# Side-chain swaps in a nanobody against LURP-one-related 6

Target, protein LURP-one-related 6 from flowering plants: MNNSIPVVSKIFCSSTPTMLMIRRRPIVVNGGGFVVTDLNHNVIFVIDGCGILGSKRELMVKDGEGEPILFVSRKVGIVQALSTRNKWNGYSMDYQGKDKLVFSLTDPKSCIATSTPMRIHIEPMRHCTNWDYEIGGSFADRDCRIIDCTGKTVAQMGKKDLIGGKDFYHVEVQAGYDQAFIIGVMAILDNINGESTRC

Starting nanobody (VHH): QVQLQESGGGLVQAGGSLRLSCAASGRTSGILRMGWFRQAPGTEREFVAAIFWSSGSTYYADSVKGRFTISIDKAKNTVYLQMNSLKPEDTAVYYCAASVLDSSGDLELYWGQGTQVTVSS

Modelled complex:
């Protein structure tokens, strides 16, 4: 697809909109995290968090064959401890042995007085001047979206099919956008909200 | 700062076996994964196998699946590559690599010096 917008890899970009189904895994039995399938129940991605990796600050996105494709870590240190925002870095896991920084996400620390949006920068290829994407809506309410710098919604979470509870939801990803990147962002949101990637 | 030292390379006949070792020293507490890459003259360095430190999960290039086994000894900070059923096309310099998460959360890649493996027909 010549109009694809890869972040992790062009192979995760579809020429048509894609519905990704997300199911959380039980922490005690399966180590937490979540599984992503298509509408035919084929596993597309598997996400490991604290229950498997042993760290509250690390996330791993694997493809349907179990191969790591995207590693995510939260920045720490004196500068980050003093800031009003946490920073998360995403690294593509290249089969050629080079782990490359491909995006960063900033997240306001639990500050009730501010509604500053979470913002995402693509590395090193910037599409816009200030940020490339921002997060709208509420992850906890399963009404969450990823919005590009022109205001276009590129991914939309939902519970439209009346699937009950927090354990099952979906994300529609617009044509051309990198599904592994979108799922990496969902994993960060899950972690921030204290869900299945936290232990 | 992590240092990697490979050993175990050498000359072996086709169908034979070798075991490579790579010992990590220095600040090893942040190791995310270790692995092996190889490079034959006139080619790009290619992935062979990797193992994640925490989970023990292993990954292999298609060309070595079923013949090579990667493993770790956490007490010795050492990764091993057991190479069985060796073929002349496995001839290369084998490099140990480690992805290490520093205290700030930045991922750094370290390489060993390499060890020669030569498979004669």
């Amino acid at each position: 697809m010549n109009n694809s917008i890869p972040v992790v890899s062009k192979i995760f970009c579809s020429s048509t909109p894609t519905m990704l189904m997300i199911r959380r895994r039980p922490i005690v039995v399966n180590g937490g995290g979540f599984v992503v399938t298509d509408l035919n129940h084929n596993v597309i991605f598997v996400i490991d968090g604290c229950g498997i990796l042993g760290s509250k600050r690390e996330l791993m996105v694997k493809d349907g064959e179990g191969e790591p494709i995207l590693f995510v870590s939260r920045k720490v240190g004196i500068v980050q401890a003093l800031s009003t925002r946490n920073k998360w870095n995403g690294y593509s896991m290249d089969y050629q042995g080079k782990d490359k920084l491909v995006f960063s996400l900033t997240d306001p620390k639990s500050c009730i007085a501010t509604s500053t949006p979470m913002r995402i920068h693509i590395e090193p290829m910037r599409h816009c001047t200030n940020w490339d994407y921002e997060i709208g809506g509420s992850f906890a309410d399963r009404d969450c979206r990823i919005i590009d710098c022109t205001g276009k919604t590129v991914a939309q979470m939902g519970k439209k099919d009346l699937i009950g509870g927090k354990d099952f939801y979906h994300v529609e990803v617009q044509a051309g956008y990198d599904q592994a990147f979108i799922i990496g962002v969902m994993a960060i949101l899950d972690n921030i909200n204290g869900e299945s990637t936290r232990c | 700062q992590v240092q990697l030292q490979e050993s175990g390379g050498g000359l072996v006949q086709a169908g034979g076996s070798l075991r490579l070792s790579c010992a990590a020293s220095g600040r090893t507490s942040g190791i995310l994964r270790m692995g092996w890459f190889r490079q034959a003259p006139g080619t790009e360095r290619e992935f062979v196998a990797a193992i994640f430190w925490s989970s023990g999960s292993t990954y292999y290039a298609d060309s070595v699946k079923g013949r090579f086994t990667i493993s770790i000894d956490k007490a010795k900070n050492t990764v091993y590559l057991q190479m069985n059923s060796l073929k002349p096309e496995d001839t290369a310099v084998y490099y140990c690599a480690a992805s290490v998460l520093d205290s700030s959360g930045d991922l750094e890649l370290y390489w060993g010096q390499g060890t020669q493996v030569t498979v004669s027909s």

The modelled site covered a strand surface and its neighboring loops. It offered nonpolar side chains at target M60, P68, F71, Y91 and Y95, and charges at E58, E67, K75 and D99. All structures were computed, and every verdict on binding reflects a model's assessment of the interface rather than a measurement.

Residues are numbered sequentially along each chain, without an antibody numbering scheme. Swaps always refer to the binder, and each variant was compared with the template, the best design up to that point.

## L32I+L107R

L32I+L107R came out behind in the prediction, with no reliable pose. In the template, CDR1 L32 rested on target F71, while CDR3 L107 lay against target Y91 and D99 and made a backbone hydrogen bond to Y91. Arginine might have paired with D99, but it also put a charge beside an aromatic ring. Neither swap could be blamed individually.

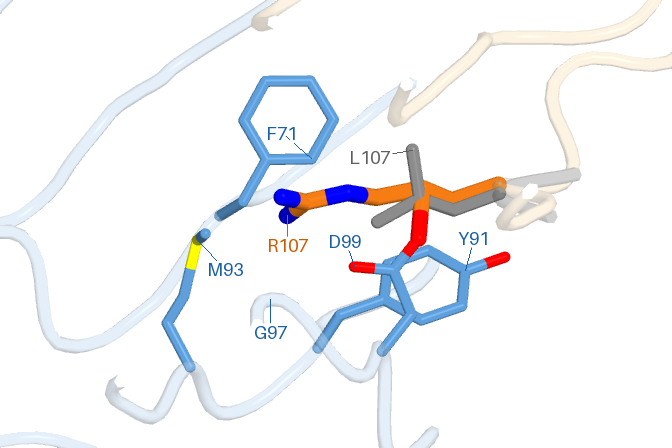
L107R near target F71, Y91 and D99, with the old side chain gray, the new one orange and target residues blue. In every panel, a dashed line is a polar contact in that particular model; the text goes by what most predictions agree on, which may be fewer bonds.

## L32F+D106G

The calculation disfavored L32F+D106G and could not place the binder with confidence. Phenylalanine added bulk where L32 met target F71, and glycine removed the CDR3 salt bridge to target K75. Crowding, the lost charge pair or a looser loop could each have been responsible.

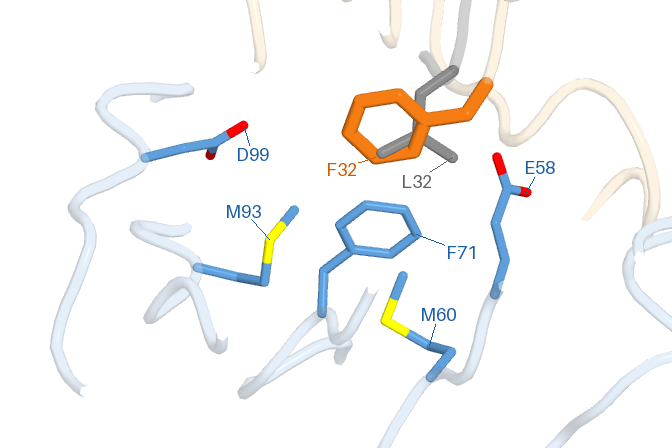
L32F with target M60, F71 and M93.

## G30M+I31V+S104D

With G30M+I31V+S104D, predicted affinity rose sharply. CDR1 positions 30 and 31 had made no consistent target contact, but M30 now packed against target L53, and V31 grazed it. In CDR3, D104 kept the serine's main-chain hydrogen bond to target V76, and L107 gained contact with target F71.

Methionine covering a leucine was a plausible source of the gain, although the swaps were not separated. This variant became the template.

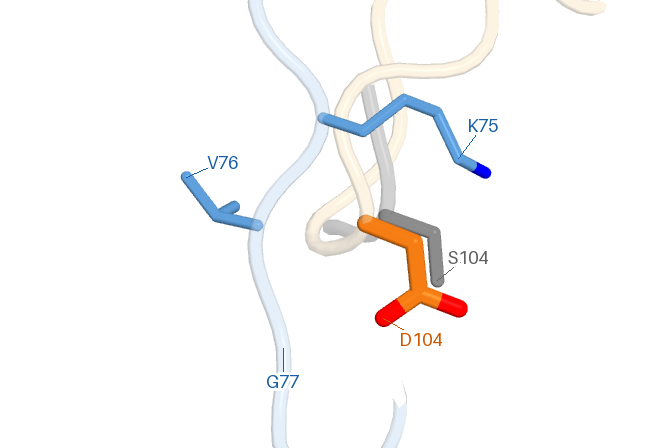
S104D beside target K75, V76 and G77.

## L107I

L107I was predicted to destabilize the complex severely, and no dependable pose emerged. Binder L107 had fitted against target F71, Y91 and D99. Isoleucine is just as large and nonpolar but branches closer to the backbone. The site therefore seemed to read shape, with the earlier branch perhaps disturbing the packing or the backbone hydrogen bond to Y91.

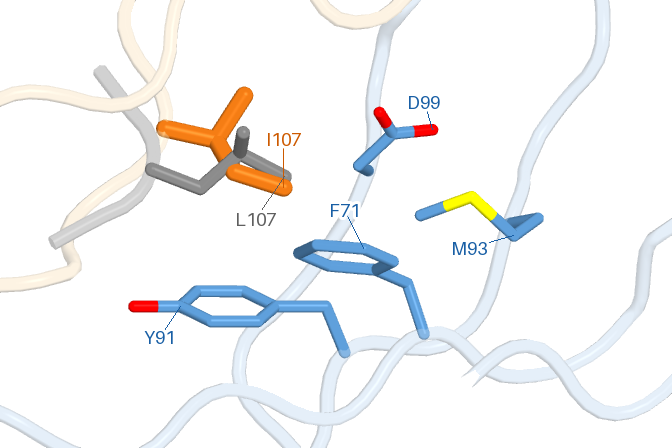
L107I among target F71, Y91, M93 and D99.

## L32Y+R33I+L107N

L32Y+R33I+L107N fell far behind in the prediction, leaving the binder's placement uncertain. Tyrosine enlarged the residue lying on target F71 and M93. Isoleucine removed the CDR1 arginine that touched target G97 and paired with D99, and asparagine made position 107 polar. Any of these could have mattered.

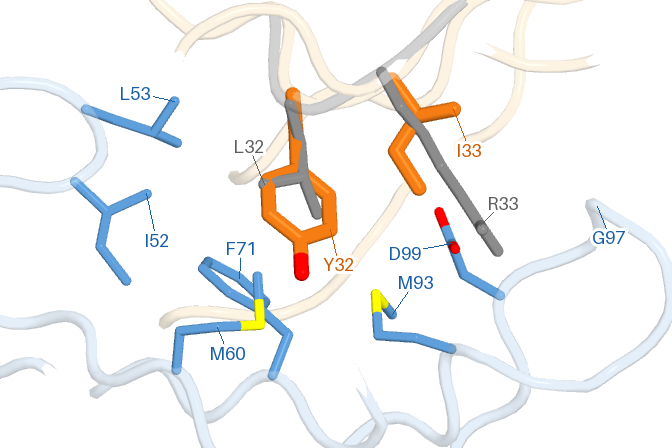
R33I and L32Y laid onto the earlier design's pose, near target F71, M93, G97 and D99.

## S57H

S57H strengthened the modelled interaction. The CDR2 serine had no steady contact, whereas histidine hydrogen-bonded to target E67 and packed against E67 and P68. Its ring probably suited this loop by combining greater reach, a donor for the carboxylate and a flat face for packing. H57 was carried into the template.

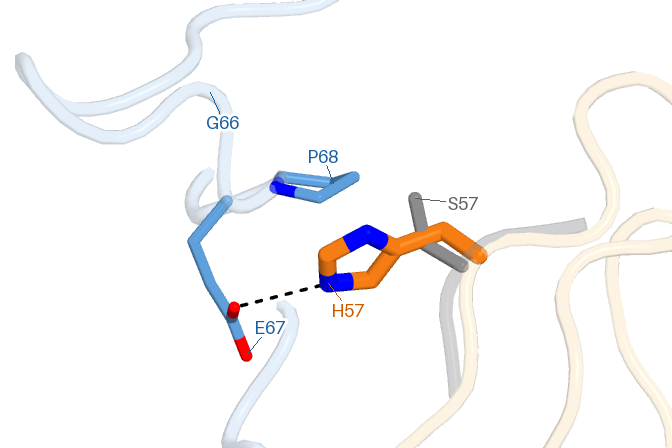
S57H beside target G66, E67 and P68.

## S54D+H57S

For S54D+H57S, predicted affinity dropped steeply, and the model offered no trustworthy pose. Restoring serine at 57 gave up the histidine that engaged target E67 and P68. Aspartate introduced a charge where CDR2 S54 had just brushed target I52. Since an earlier template had tolerated S57, suspicion fell on D54.

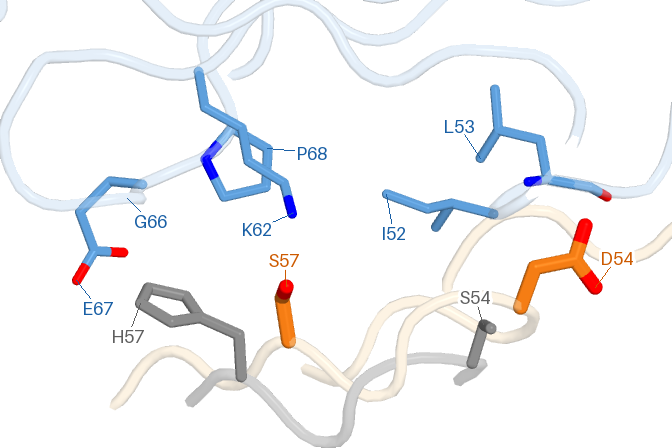
H57S and S54D near target I52, L53, E67 and P68.

## S54D

S54D alone was strongly disfavored by the calculation. The aspartate made no lasting target contact, and CDR3 lost packing between binder L101 and target L53, D106 and target K75, and L107 and target F71. Binder R33 gained a hydrogen bond to the target G97 backbone, which did not compensate.

A carboxylate may have been costly beside nonpolar I52, nudging the binder out of its fit. Even a lightly touching residue could thus be sensitive.

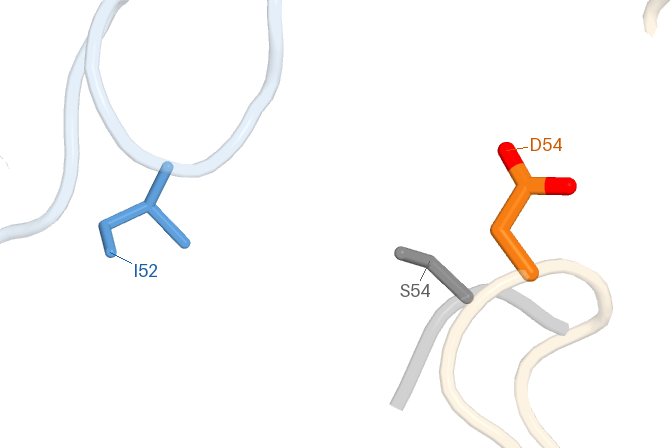
S54D next to target I52.

## L109K

L109K left predicted affinity essentially unchanged. The CDR3 leucine had no consistent contact, and lysine reached the target G97 backbone with a hydrogen bond. Meanwhile, framework F37 lost its packing on target K98. The two changes may have cancelled, or an exposed bond may have added little over bonding to water. The template kept L109.

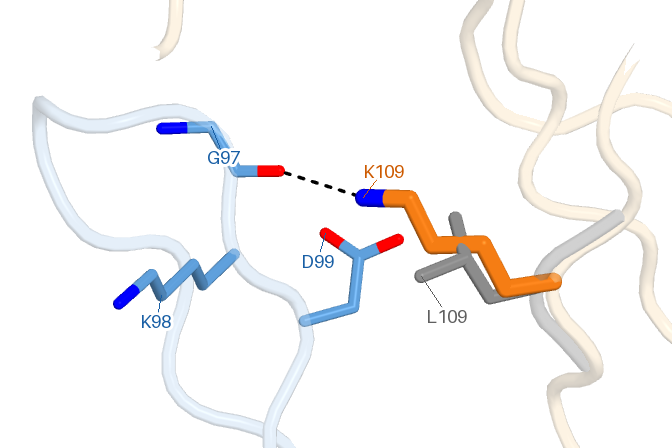
L109K near target G97, K98 and D99.

## L101H+G105T

Under L101H+G105T, the modelled interaction became much weaker and lacked a credible pose. CDR3 L101 had spanned target L53, E58 and F71, and G105 had made a backbone hydrogen bond to target S73. Histidine brought polarity to a largely nonpolar patch, while threonine added bulk and restricted the backbone. Their effects could not be told apart.

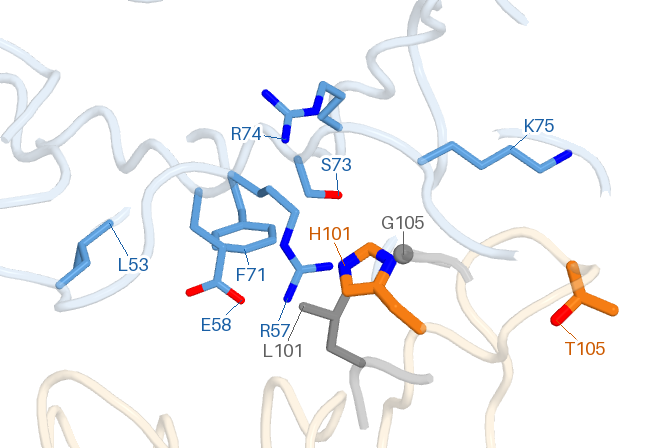
L101H and G105T with target L53, E58, F71 and S73.

## S99N

S99N was predicted to destabilize the complex greatly, with no convincing binding arrangement. Binder S99, at the start of CDR3, had hydrogen-bonded to target D99. Asparagine can also donate a hydrogen bond, so the likely problem was fit: its longer amide may not have had room where the compact hydroxyl did.

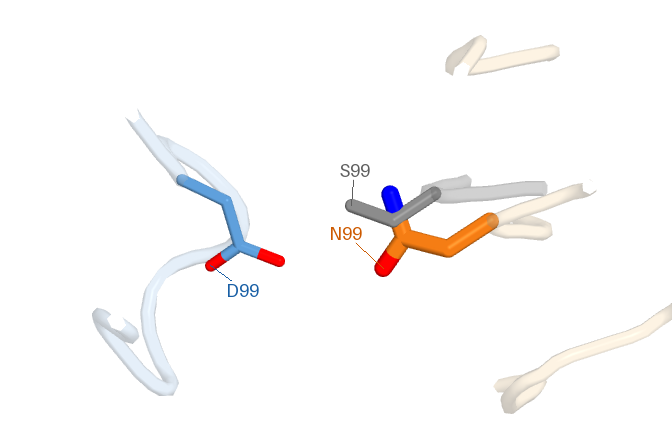
Binder S99N facing target D99.

## V31I+S54E+L107I

V31I+S54E+L107I came out far behind in the prediction and could not be reliably positioned. It restored the original isoleucine at 31, near target L53, placed another acid near target I52, and reshaped the residue against target F71 and Y91. L107I had already been very costly alone, so this variant said little about the other swaps.

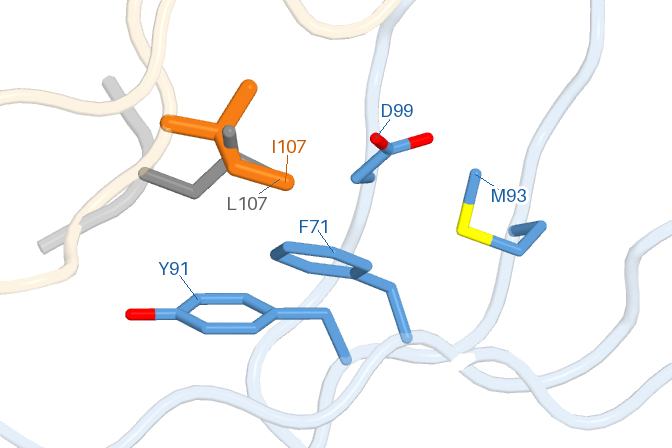
L107I with target F71, Y91, M93 and D99.

## G105H+L107K

G105H+L107K lowered predicted affinity by a wide margin, and the pose was unresolved. Histidine put a ring where glycine had bonded to target S73, and lysine put a charge against target F71 and Y91. As with arginine earlier, the nearby target D99 did not rescue a variant with a basic residue at 107, though both carried a second swap.

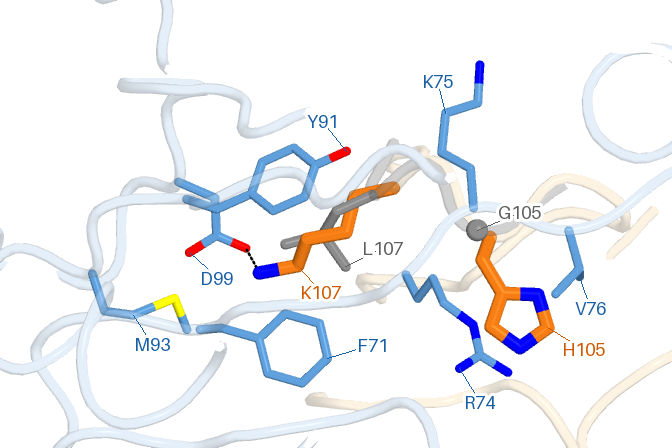
G105H and L107K near target F71, K75, V76, Y91 and D99.

## Y59W+L101I+D106E

The calculation heavily disfavored Y59W+L101I+D106E, and the binder shifted on the target. CDR2 Y59 had packed on target Y95, and tryptophan extended this to P68 and M93. Binder I101 left target L53, E58 and F71 for Y91. E106 lost the aspartate's packing and salt bridge with target K75 and its hydrogen bond to N89, only skimming target L101.

The shift gave binder L32, F52 and L107 new partners, while L32, F37 and F47 lost old ones. These conservative swaps together appeared to spoil the CDR3 fit, with no single cause identifiable.

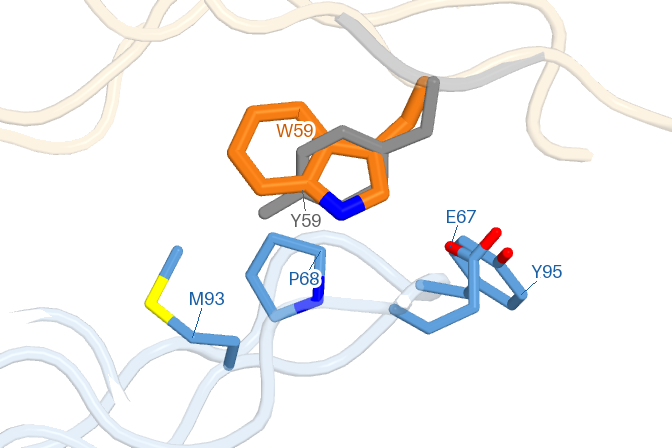
Y59W near target E67, P68, M93 and Y95, with the old binder laid onto the new pose.

## R33K+Y59R

R33K+Y59R came out ahead in the prediction. K33 preserved the salt bridge to target D99. R59 packed on target Y95 as tyrosine had, and added a salt bridge to E67 and hydrogen bonds to the backbones of P68 and M93. Elsewhere, binder L101 gained contact with target S73, and F37 lost contact with target K98.

Arginine's long stem and multiple donors seemed well matched to this spot, although its contribution was not isolated from R33K. Both swaps entered the template.

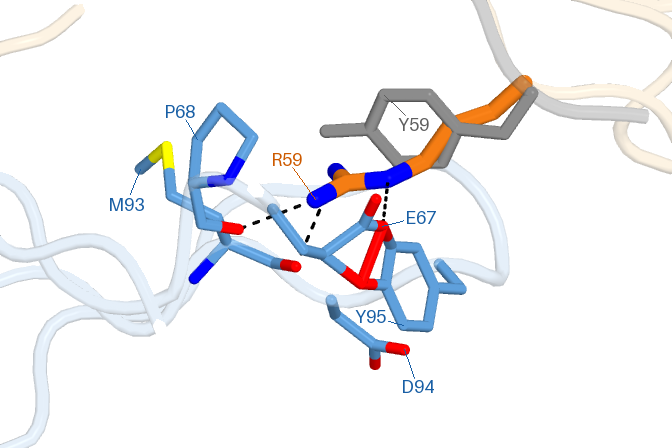
Y59R among target E67, P68, M93 and Y95.

## R59F

R59F weakened the modelled interaction. Phenylalanine packed against target E67 and Y95 but could not make arginine's salt bridge or hydrogen bonds. Binder H57 also lost its bond to target E67, binder M30 moved from target L53 to E58, and binder L101 lost L53. Packing alone apparently could not replace the polar network, and the template kept R59.

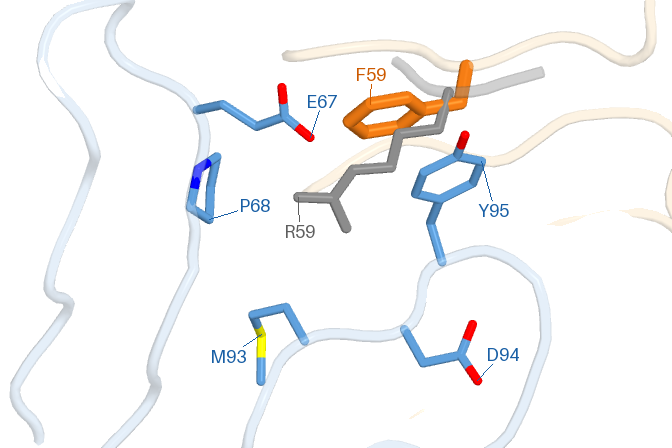
R59F beside target E67, P68, M93 and Y95.

## The final design and the target's preferences

The best design carried G30M+I31V+R33K+S57H+Y59R+S104D. It had a confidently modelled interface and came out far ahead of the start in the prediction.

Final sequence: QVQLQESGGGLVQAGGSLRLSCAASGRTSMVLKMGWFRQAPGTEREFVAAIFWSSGHTRYADSVKGRFTISIDKAKNTVYLQMNSLKPEDTAVYYCAASVLDSDGDLELYWGQGTQVTVSS

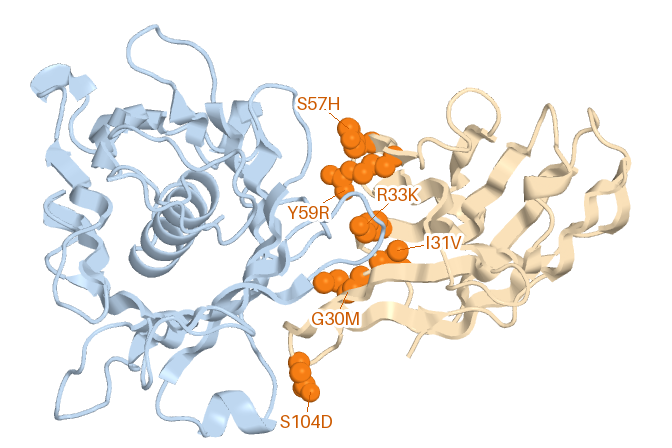
The final complex, with the target pale blue, the binder pale orange and side chains that differ from the start as orange spheres.

The predictions favored a closely fitted nonpolar center, with binder L32, L101 and L107 around target F71, and M30 reaching target L53. The evidence was clearest for leucine at 107, where even isoleucine was disfavored. Positions 32 and 101 were changed only in combinations, all predicted to be weaker. Binder F47 and F52 supplied further packing but were never varied.

Around that center, the calculations favored polar groups with the right reach. H57 and R59 engaged target E67, with R59 also bonding to the target backbone. Target D99 was met by a basic residue at 33 and a small hydroxyl at 99. Binder D106 paired with target K75 and N89, while D104 and G105 held target V76 and S73 through their backbones.

On these predictions, the swaps to avoid are aspartate at 54, asparagine at 99, isoleucine at 107 and phenylalanine in place of R59. Other replacements at 107, bulk at 105 and changes to D106 were also suspect, though tested only alongside other swaps. The computed gains came with added contacts at target L53 and the E67 loop, and with the central leucines left in place.